An aspartate in a loop stands out at this site, a patch of strands and loops built largely from small, uncharged residues. The target is a DUF3617 family protein from Novosphingobium, and the binder is a nanobody. All the structures and binding effects here come from computation, and none has been measured.

Target sequence: MKSGLLALAALLASTTASAGTPAAPLVTINGSGQGSWEVLCHVASAGGDETIRALGPDRPTLALTSLRRATCNYKNGARGPLTIAIVSTAFACPFTVSADASCETQFKPGAFGSIELRRKP

Starting nanobody: EVQLQASGGGLVQAGGSLRLSCAASRSISSLYLMGWYRQAPGKQRELVASIFSDGKTLYPDSVKGRFAISRDNAENTVYLQMNSLKPEDTAVYYCNTLTYSNDHFWGQGTQVTVSS

Predicted starting complex, target first:
């Protein structure tokens, strides 16, 4: 009887202590585009899988924490280009950029596709 | 809930400077990211500056070297110093924040007009 109660109490204490601390994001993704656009990320983390998204123009940025990898699907509207910028020290830039360039690229109006986020080797 | 109050817009001649302020209703040290966006009529809303909780900053090439974002945690305020202003910088400027929970909050716009 009391052994089971101690195990439950320990689990609750561990859960509340762990859940209360905000982790620093590992990846920040910003979109900038005319009209509506979306970046939907499927995030794989130690705590499980989740889906999170940015929506232009009012929700342009995602902060991703506790991820091992992610696949982000983008969908741009018809009105203008979509620029996606990625800031991370732990994750490799998924775009082809010069060695000292910011990790960003433009997508044409109406473009859609996939961005893979992988840790640096 | 975070409420943001932007101020400091106005009319300035080309080559001039302005400083925008964005006061937050809670400690900005608890926010992951604060930033400034601008939108001219018929144009896309675009990022002009971001400042992260660790103090790192991000600027697009169009303003790099001319604009500087900074924060004052004691005043719960983020600033945008805009130097060497051009007519192309004319826009409504908005501040925003992203919380650690991925919630976005936006301030009201402040008009910046740069005359030639």
């Amino acid at each position: 009887m009391k052994s089971g109660l101690l195990a439950l109490a320990a689990l609750l204490a561990s859960t509340t202590a762990s859940a209360g601390t905000p982790a620093a994001p590992l990846v920040t993704i910003n979109g900038s585009g005319q009209g509506s656009w979306e970046v939907l990320c499927h995030v794989a983390s130690a705590g499980g899988d989740e889906t999170i998204r940015a929506l232009g123009p009012d929700r342009p940025t995602l902060a991703l924490t506790s991820l091992r990898r992610a696949t982000c699907n983008y969908k741009n509207g018809a009105r203008g280009p979509l620029t996606i910028a990625i800031v991370s020290t732990a994750f490799a830039c998924p775009f082809t950029v010069s060695a000292d360039a910011s990790c960003e690229t433009q997508f044409k109006p109406g473009a859609f596709g996939s961005i893979e986020l992988r840790r640096k080797p | 809930e975070v409420q943001l109050q932007a101020s400091g817009g106005g009319l300035v001649q080309a080559g001039g400077s302005l400083r925008l302020s964005c006061a937050a209703s809670r400690s900005i040290s608890s926010l992951y990211l604060m930033g400034w966006y601008r939108q001219a009529p018929g144009k896309q809303r675009e990022l002009v500056a971001s400042i992260f909780s660790d103090g790192k900053t991000l600027y697009p090439d169009s303003v790099k070297g001319r604009f500087a974002i900074s924060r004052d945690n004691a005043e719960n305020t983020v600033y945008l110093q805009m130097n060497s202003l051009k007519p192309e910088d004319t826009a409504v400027y908005y501040c925003n924040t992203l919380t650690y929970s991925n919630d976005h909050f936006w301030g009201q716009g402040t008009q910046v007009t740069v005359s030639s």

Numbering runs sequentially along each chain, with no antibody scheme. The aspartate is the target's D58, which forms a salt bridge with R45 of the binder's framework. Each step modifies the baseline, the best design so far.

## Step 1: Serine at 102

With N to S at position 102, in CDR3, predicted recognition of the target is far poorer. The binder's N102 rests against the target's I52 and A63 and hydrogen-bonds to the A63 backbone. The variant has no reliable pose, perhaps because serine is too short to make that bond.

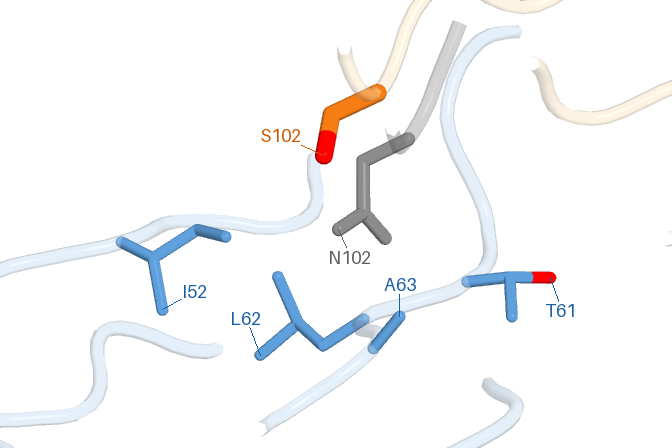
N to S at binder position 102 near target I52, T61, L62 and A63, with the old side chain gray, the new one orange and target residues blue. Dashes in these pictures mark polar contacts in a single prediction; the discussion ignores those that don't recur across predictions.

## Step 2: Tryptophan at 102

The binder bearing N to W at position 102 is predicted to stick far worse than the baseline. Again no dependable pose emerges. Since smaller and larger residues both lose, the fit beside the target's A63 probably depends on asparagine's size and amide group.

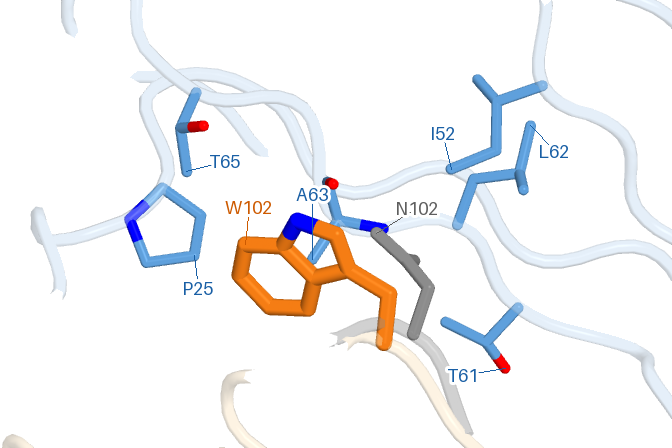
N to W at position 102, laid onto the baseline pose, near target P25, I52, A63 and T65.

## Step 3: Asparagine at 98

If the binder acquires L to N at position 98, in CDR3, the modelled complex is far less stable. Leucine lies against the target's T61, whose methyl group offers a small nonpolar surface. An amide plausibly suits that surface poorly, and the variant cannot be placed with confidence.

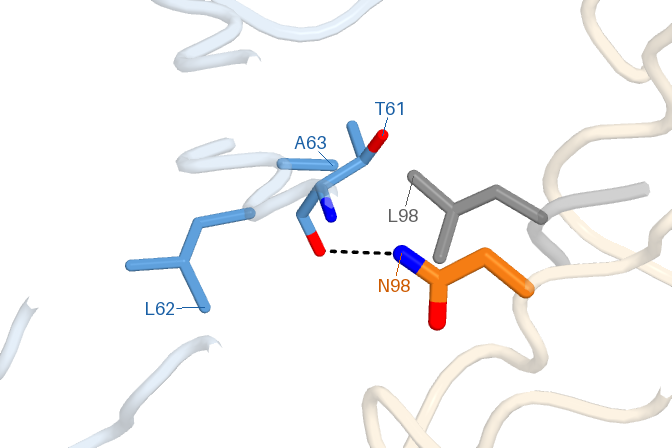
L to N at position 98 near target T61, L62 and A63.

## Step 4: Tyrosine at 52

With F to Y at position 52, in CDR2, predicted recognition is better. Phenylalanine contacts the target's T28 and V87, while tyrosine keeps only T28. The added hydroxyl shows no hydrogen bond to the target, so the contacts do not explain the gain. This variant becomes the baseline.

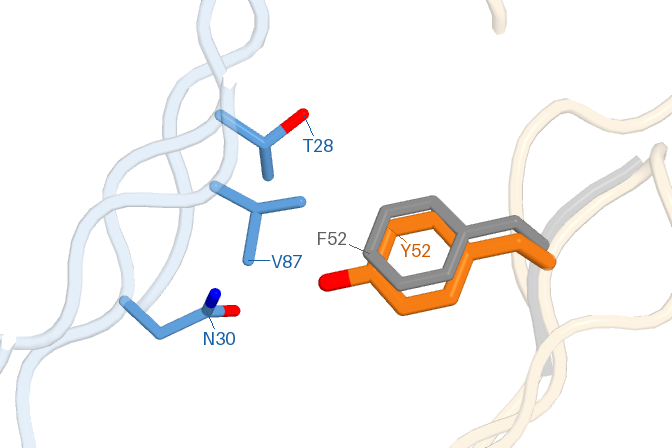
F to Y at position 52 near target T28, N30 and V87.

## Step 5: Serine at 98

The binder bearing L to S at position 98 is expected to stick far worse than the baseline. Its pose is unresolved. Like asparagine, serine is smaller and more polar than leucine, which again suggests that the target's T61 favors a hydrophobic partner.

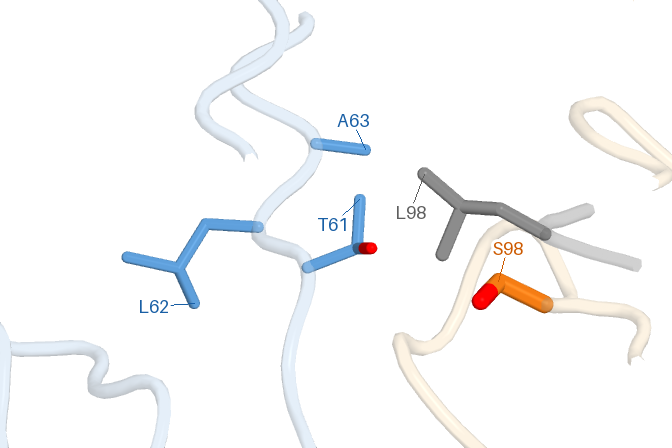
L to S at position 98 near target T61, L62 and A63.

## Step 6: Positions 33, 52 and 100

With L to F at position 33, Y to G at 52 and Y to L at 100, the computed complex is far less stable. In the baseline, the binder's L33 grazes the target's T28 and T61, Y52 meets T28, and Y100 lies against P22 and P25. Aromatic rings generally pack well on proline, but with three changes and no trustworthy pose, we cannot single out a cause.

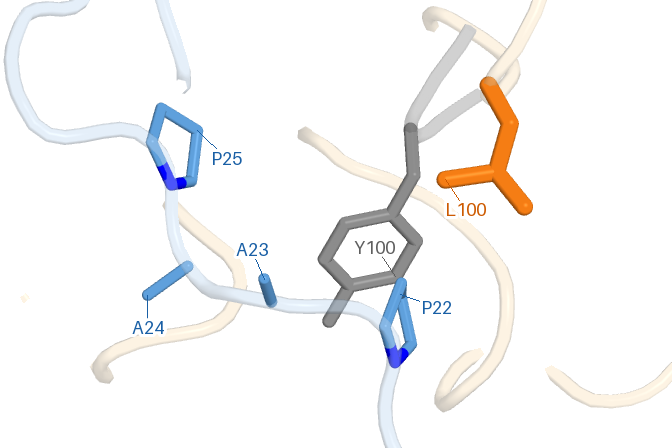
Y to L at position 100 near target P22, A23, A24 and P25.

## Step 7: Phenylalanine at 33

With L to F at position 33 alone, in CDR1, predicted recognition is far poorer. Leucine only brushes the target's T28 and T61, yet the larger ring leaves the binder without a convincing pose. It may not fit among its present neighbors.

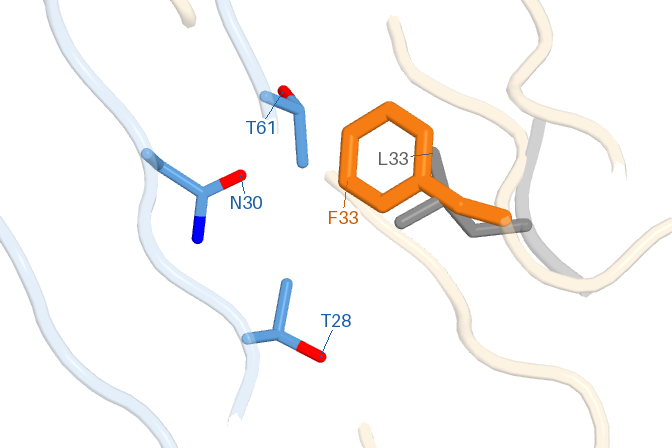
L to F at position 33 near target T28, N30 and T61.

## Step 8: Histidine at 52

The binder bearing Y to H at position 52 is predicted to stick far worse than the baseline. No clear pose is found. Histidine's smaller, more polar ring may cover the target's T28 less well than tyrosine does.

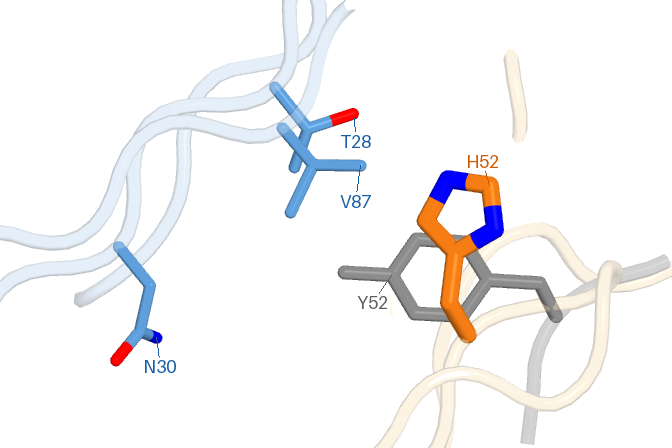
Y to H at position 52 near target T28, N30 and V87.

## Step 9: Serine at 32

If the binder acquires Y to S at position 32, in CDR1, the modelled complex is less stable. Tyrosine packs against the target's P25 and A63 and hydrogen-bonds to T28. Serine loses the bond and just skims P25 and A63. The binder's L98 gains contact with A63, apparently too little to compensate in this setting.

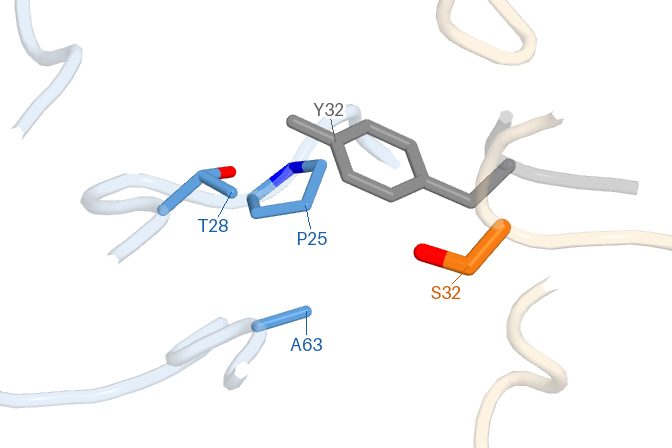
Y to S at position 32 near target P25, T28 and A63.

## Step 10: Positions 32, 98 and 100

With Y to L at position 32, L to F at 98 and Y to R at 100, predicted recognition is far poorer. The original residues cover the target's P22, P25, T61 and A63, and leucine cannot reproduce the hydrogen bond from the binder's Y32 to the target's T28. The pose is uncertain, and the three effects cannot be separated.

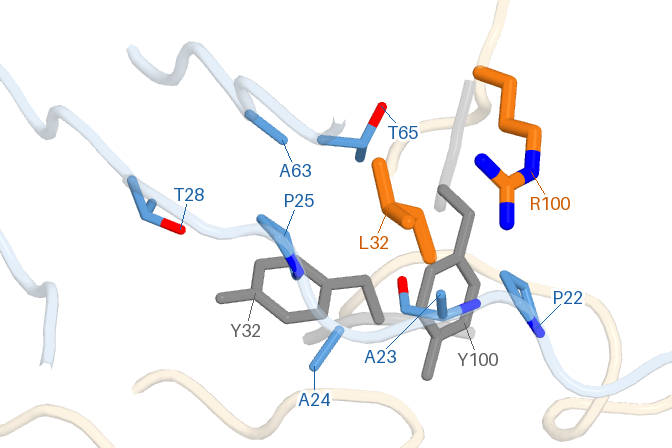
Y to L at position 32 and Y to R at 100 near target P22, P25, T28 and A63.

## Step 11: Positions 32, 33 and 52

The binder bearing Y to R at position 32, L to I at 33 and Y to R at 52 is expected to stick far worse than the baseline. All three original residues touch the target's T28. Arginines may be ill suited to this uncharged patch, though the variant yields no firm pose to test that idea.

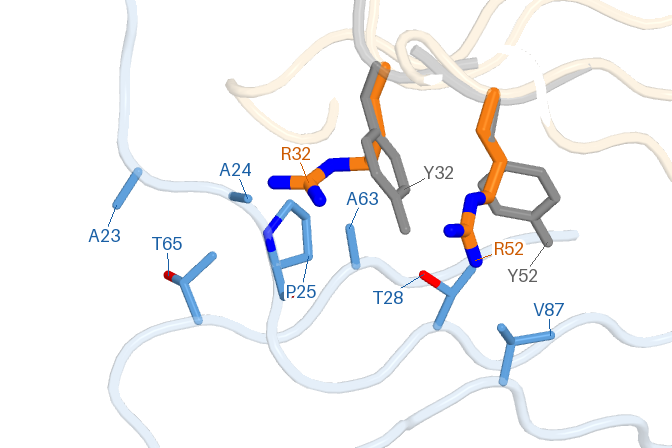
Y to R at positions 32 and 52, laid onto the baseline pose, near target P25, T28, A63 and V87.

## Step 12: Positions 32, 33 and 54

With Y to S at position 32, L to F at 33 and D to T at 54, the computed complex is far more stable. The binder's S32 gives up tyrosine's hydrogen bond and only brushes the target's P25, T28 and A63. F33 sits against the target's N30 and T61, and T54 grazes V87, where aspartate had no steady contact.

Elsewhere, the binder's K56 now meets the target's V87 and hydrogen-bonds to S102, and L98 reaches L62. The binder's Q44 loses its packing on the target's G33, as does H104 on P60 and T61.

Notice that the changes at 32 and 33 each lose alone. Shrinking one residue may make room for the other's ring, but T54 could also contribute. All three changes enter the baseline.

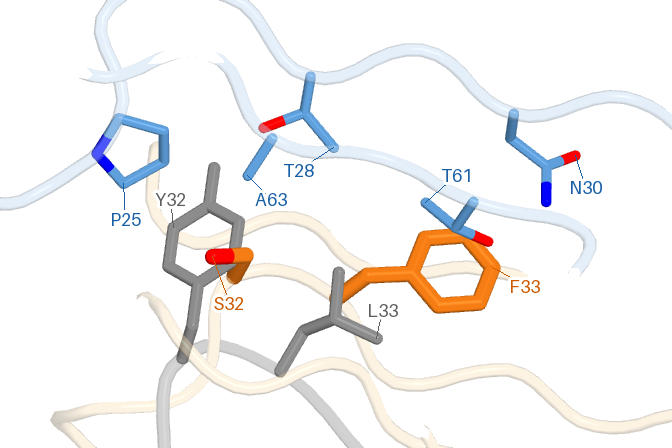
Y to S at position 32 and L to F at 33 near target P25, T28, N30, T61 and A63.

## Step 13: Leucine at 33

With F to L at position 33, predicted recognition is far poorer. Packing on the target's N30 and T61 gives way to faint contact with T28 and T61. The binder also loses K56's hydrogen bond to the target's S102, L98's contact with L62 and Y100's with A24. This reversal isolates F33: alongside S32 and T54, its ring seems to seat the wider interface.

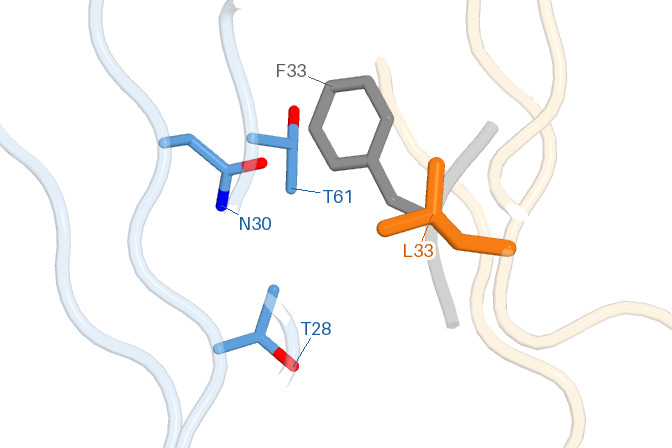
F to L at position 33 near target T28, N30 and T61.

## Step 14: Positions 58, 100 and 104

The binder bearing L to K at position 58, Y to S at 100 and H to W at 104 is predicted to stick far worse than the baseline. Its original L58 skims the target's A85, V87, S102 and E104, and Y100 covers P22 through P25. Its H104 lies against the target's R59 and hydrogen-bonds to the T61 backbone. Lost ring packing or added bulk could matter, but no reliable pose tells us which.

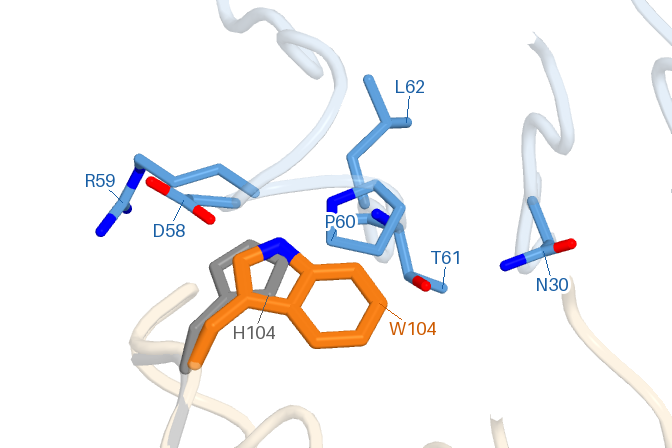
H to W at position 104, laid onto the baseline pose, near target D58, R59, P60 and T61.

## Step 15: Lysine at 98

If the binder acquires L to K at position 98, the modelled complex is far less stable. Leucine now spans the target's T61, L62 and A63. Lysine, which gives no settled pose, would probably bring a charge into this largely nonpolar contact.

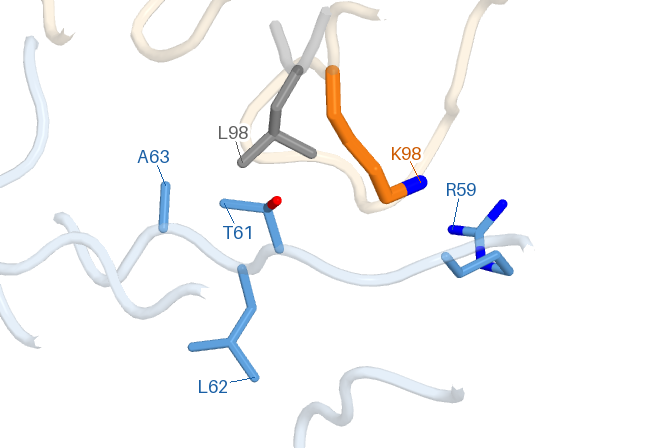
L to K at position 98, laid onto the baseline pose, near target R59, T61, L62 and A63.

## Step 16: Positions 52, 54 and 58

With Y to F at position 52, T to D at 54 and L to Q at 58, predicted recognition is far poorer. All three baseline residues touch the target's V87, the latter two lightly, and Y52 also meets T28. More polar groups beside valine may be costly, but the pose is unresolved and no change is isolated.

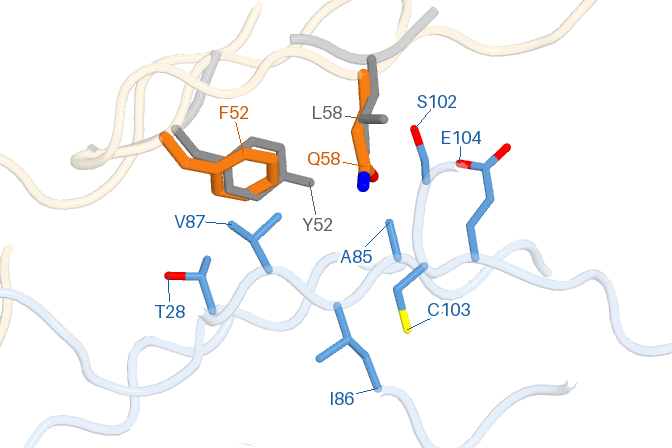
Y to F at position 52 and L to Q at 58 near target T28, A85, V87, S102 and E104.

## What the target wants

The best design comes from step 12 and carries S32, F33, Y52 and T54. It has a confidently modelled interface and is predicted to bind far better than the starting nanobody.

Final sequence: EVQLQASGGGLVQAGGSLRLSCAASRSISSLSFMGWYRQAPGKQRELVASIYSTGKTLYPDSVKGRFAISRDNAENTVYLQMNSLKPEDTAVYYCNTLTYSNDHFWGQGTQVTVSS

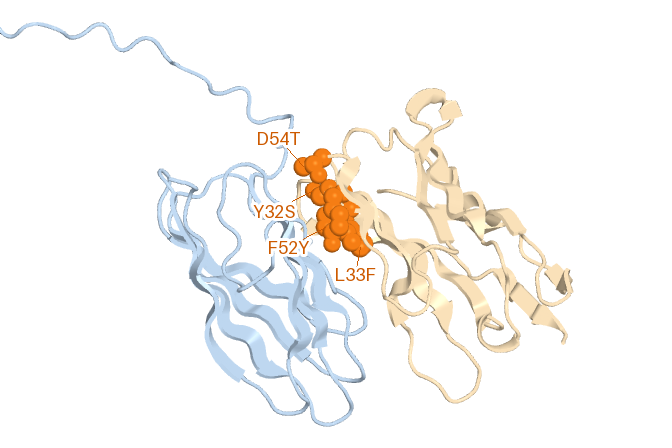
The final complex, with the target pale blue, the binder pale orange and the side chains that differ from the start as orange spheres.

The predictions favor hydrophobic and aromatic packing on the target's strands: leucine at binder position 98 over T61 to A63, tyrosine at 52 over T28 and V87, and phenylalanine at 33 against N30 and T61, provided it comes with S32 and T54. They also favor asparagine at 102, bonding to the target's A63 backbone.

Other binder contacts persist without being tested singly. Y100 covers the target's proline-rich loop, Y37 bonds to its N30, H104 and W106 bond to its backbone, and R45 pairs with its D58.

The predictions argue against polar or charged residues at binder position 98, serine or tryptophan at 102, and histidine at 52. They also warn against judging positions 32 and 33 separately, since a side chain that loses in one setting can support the interface in another.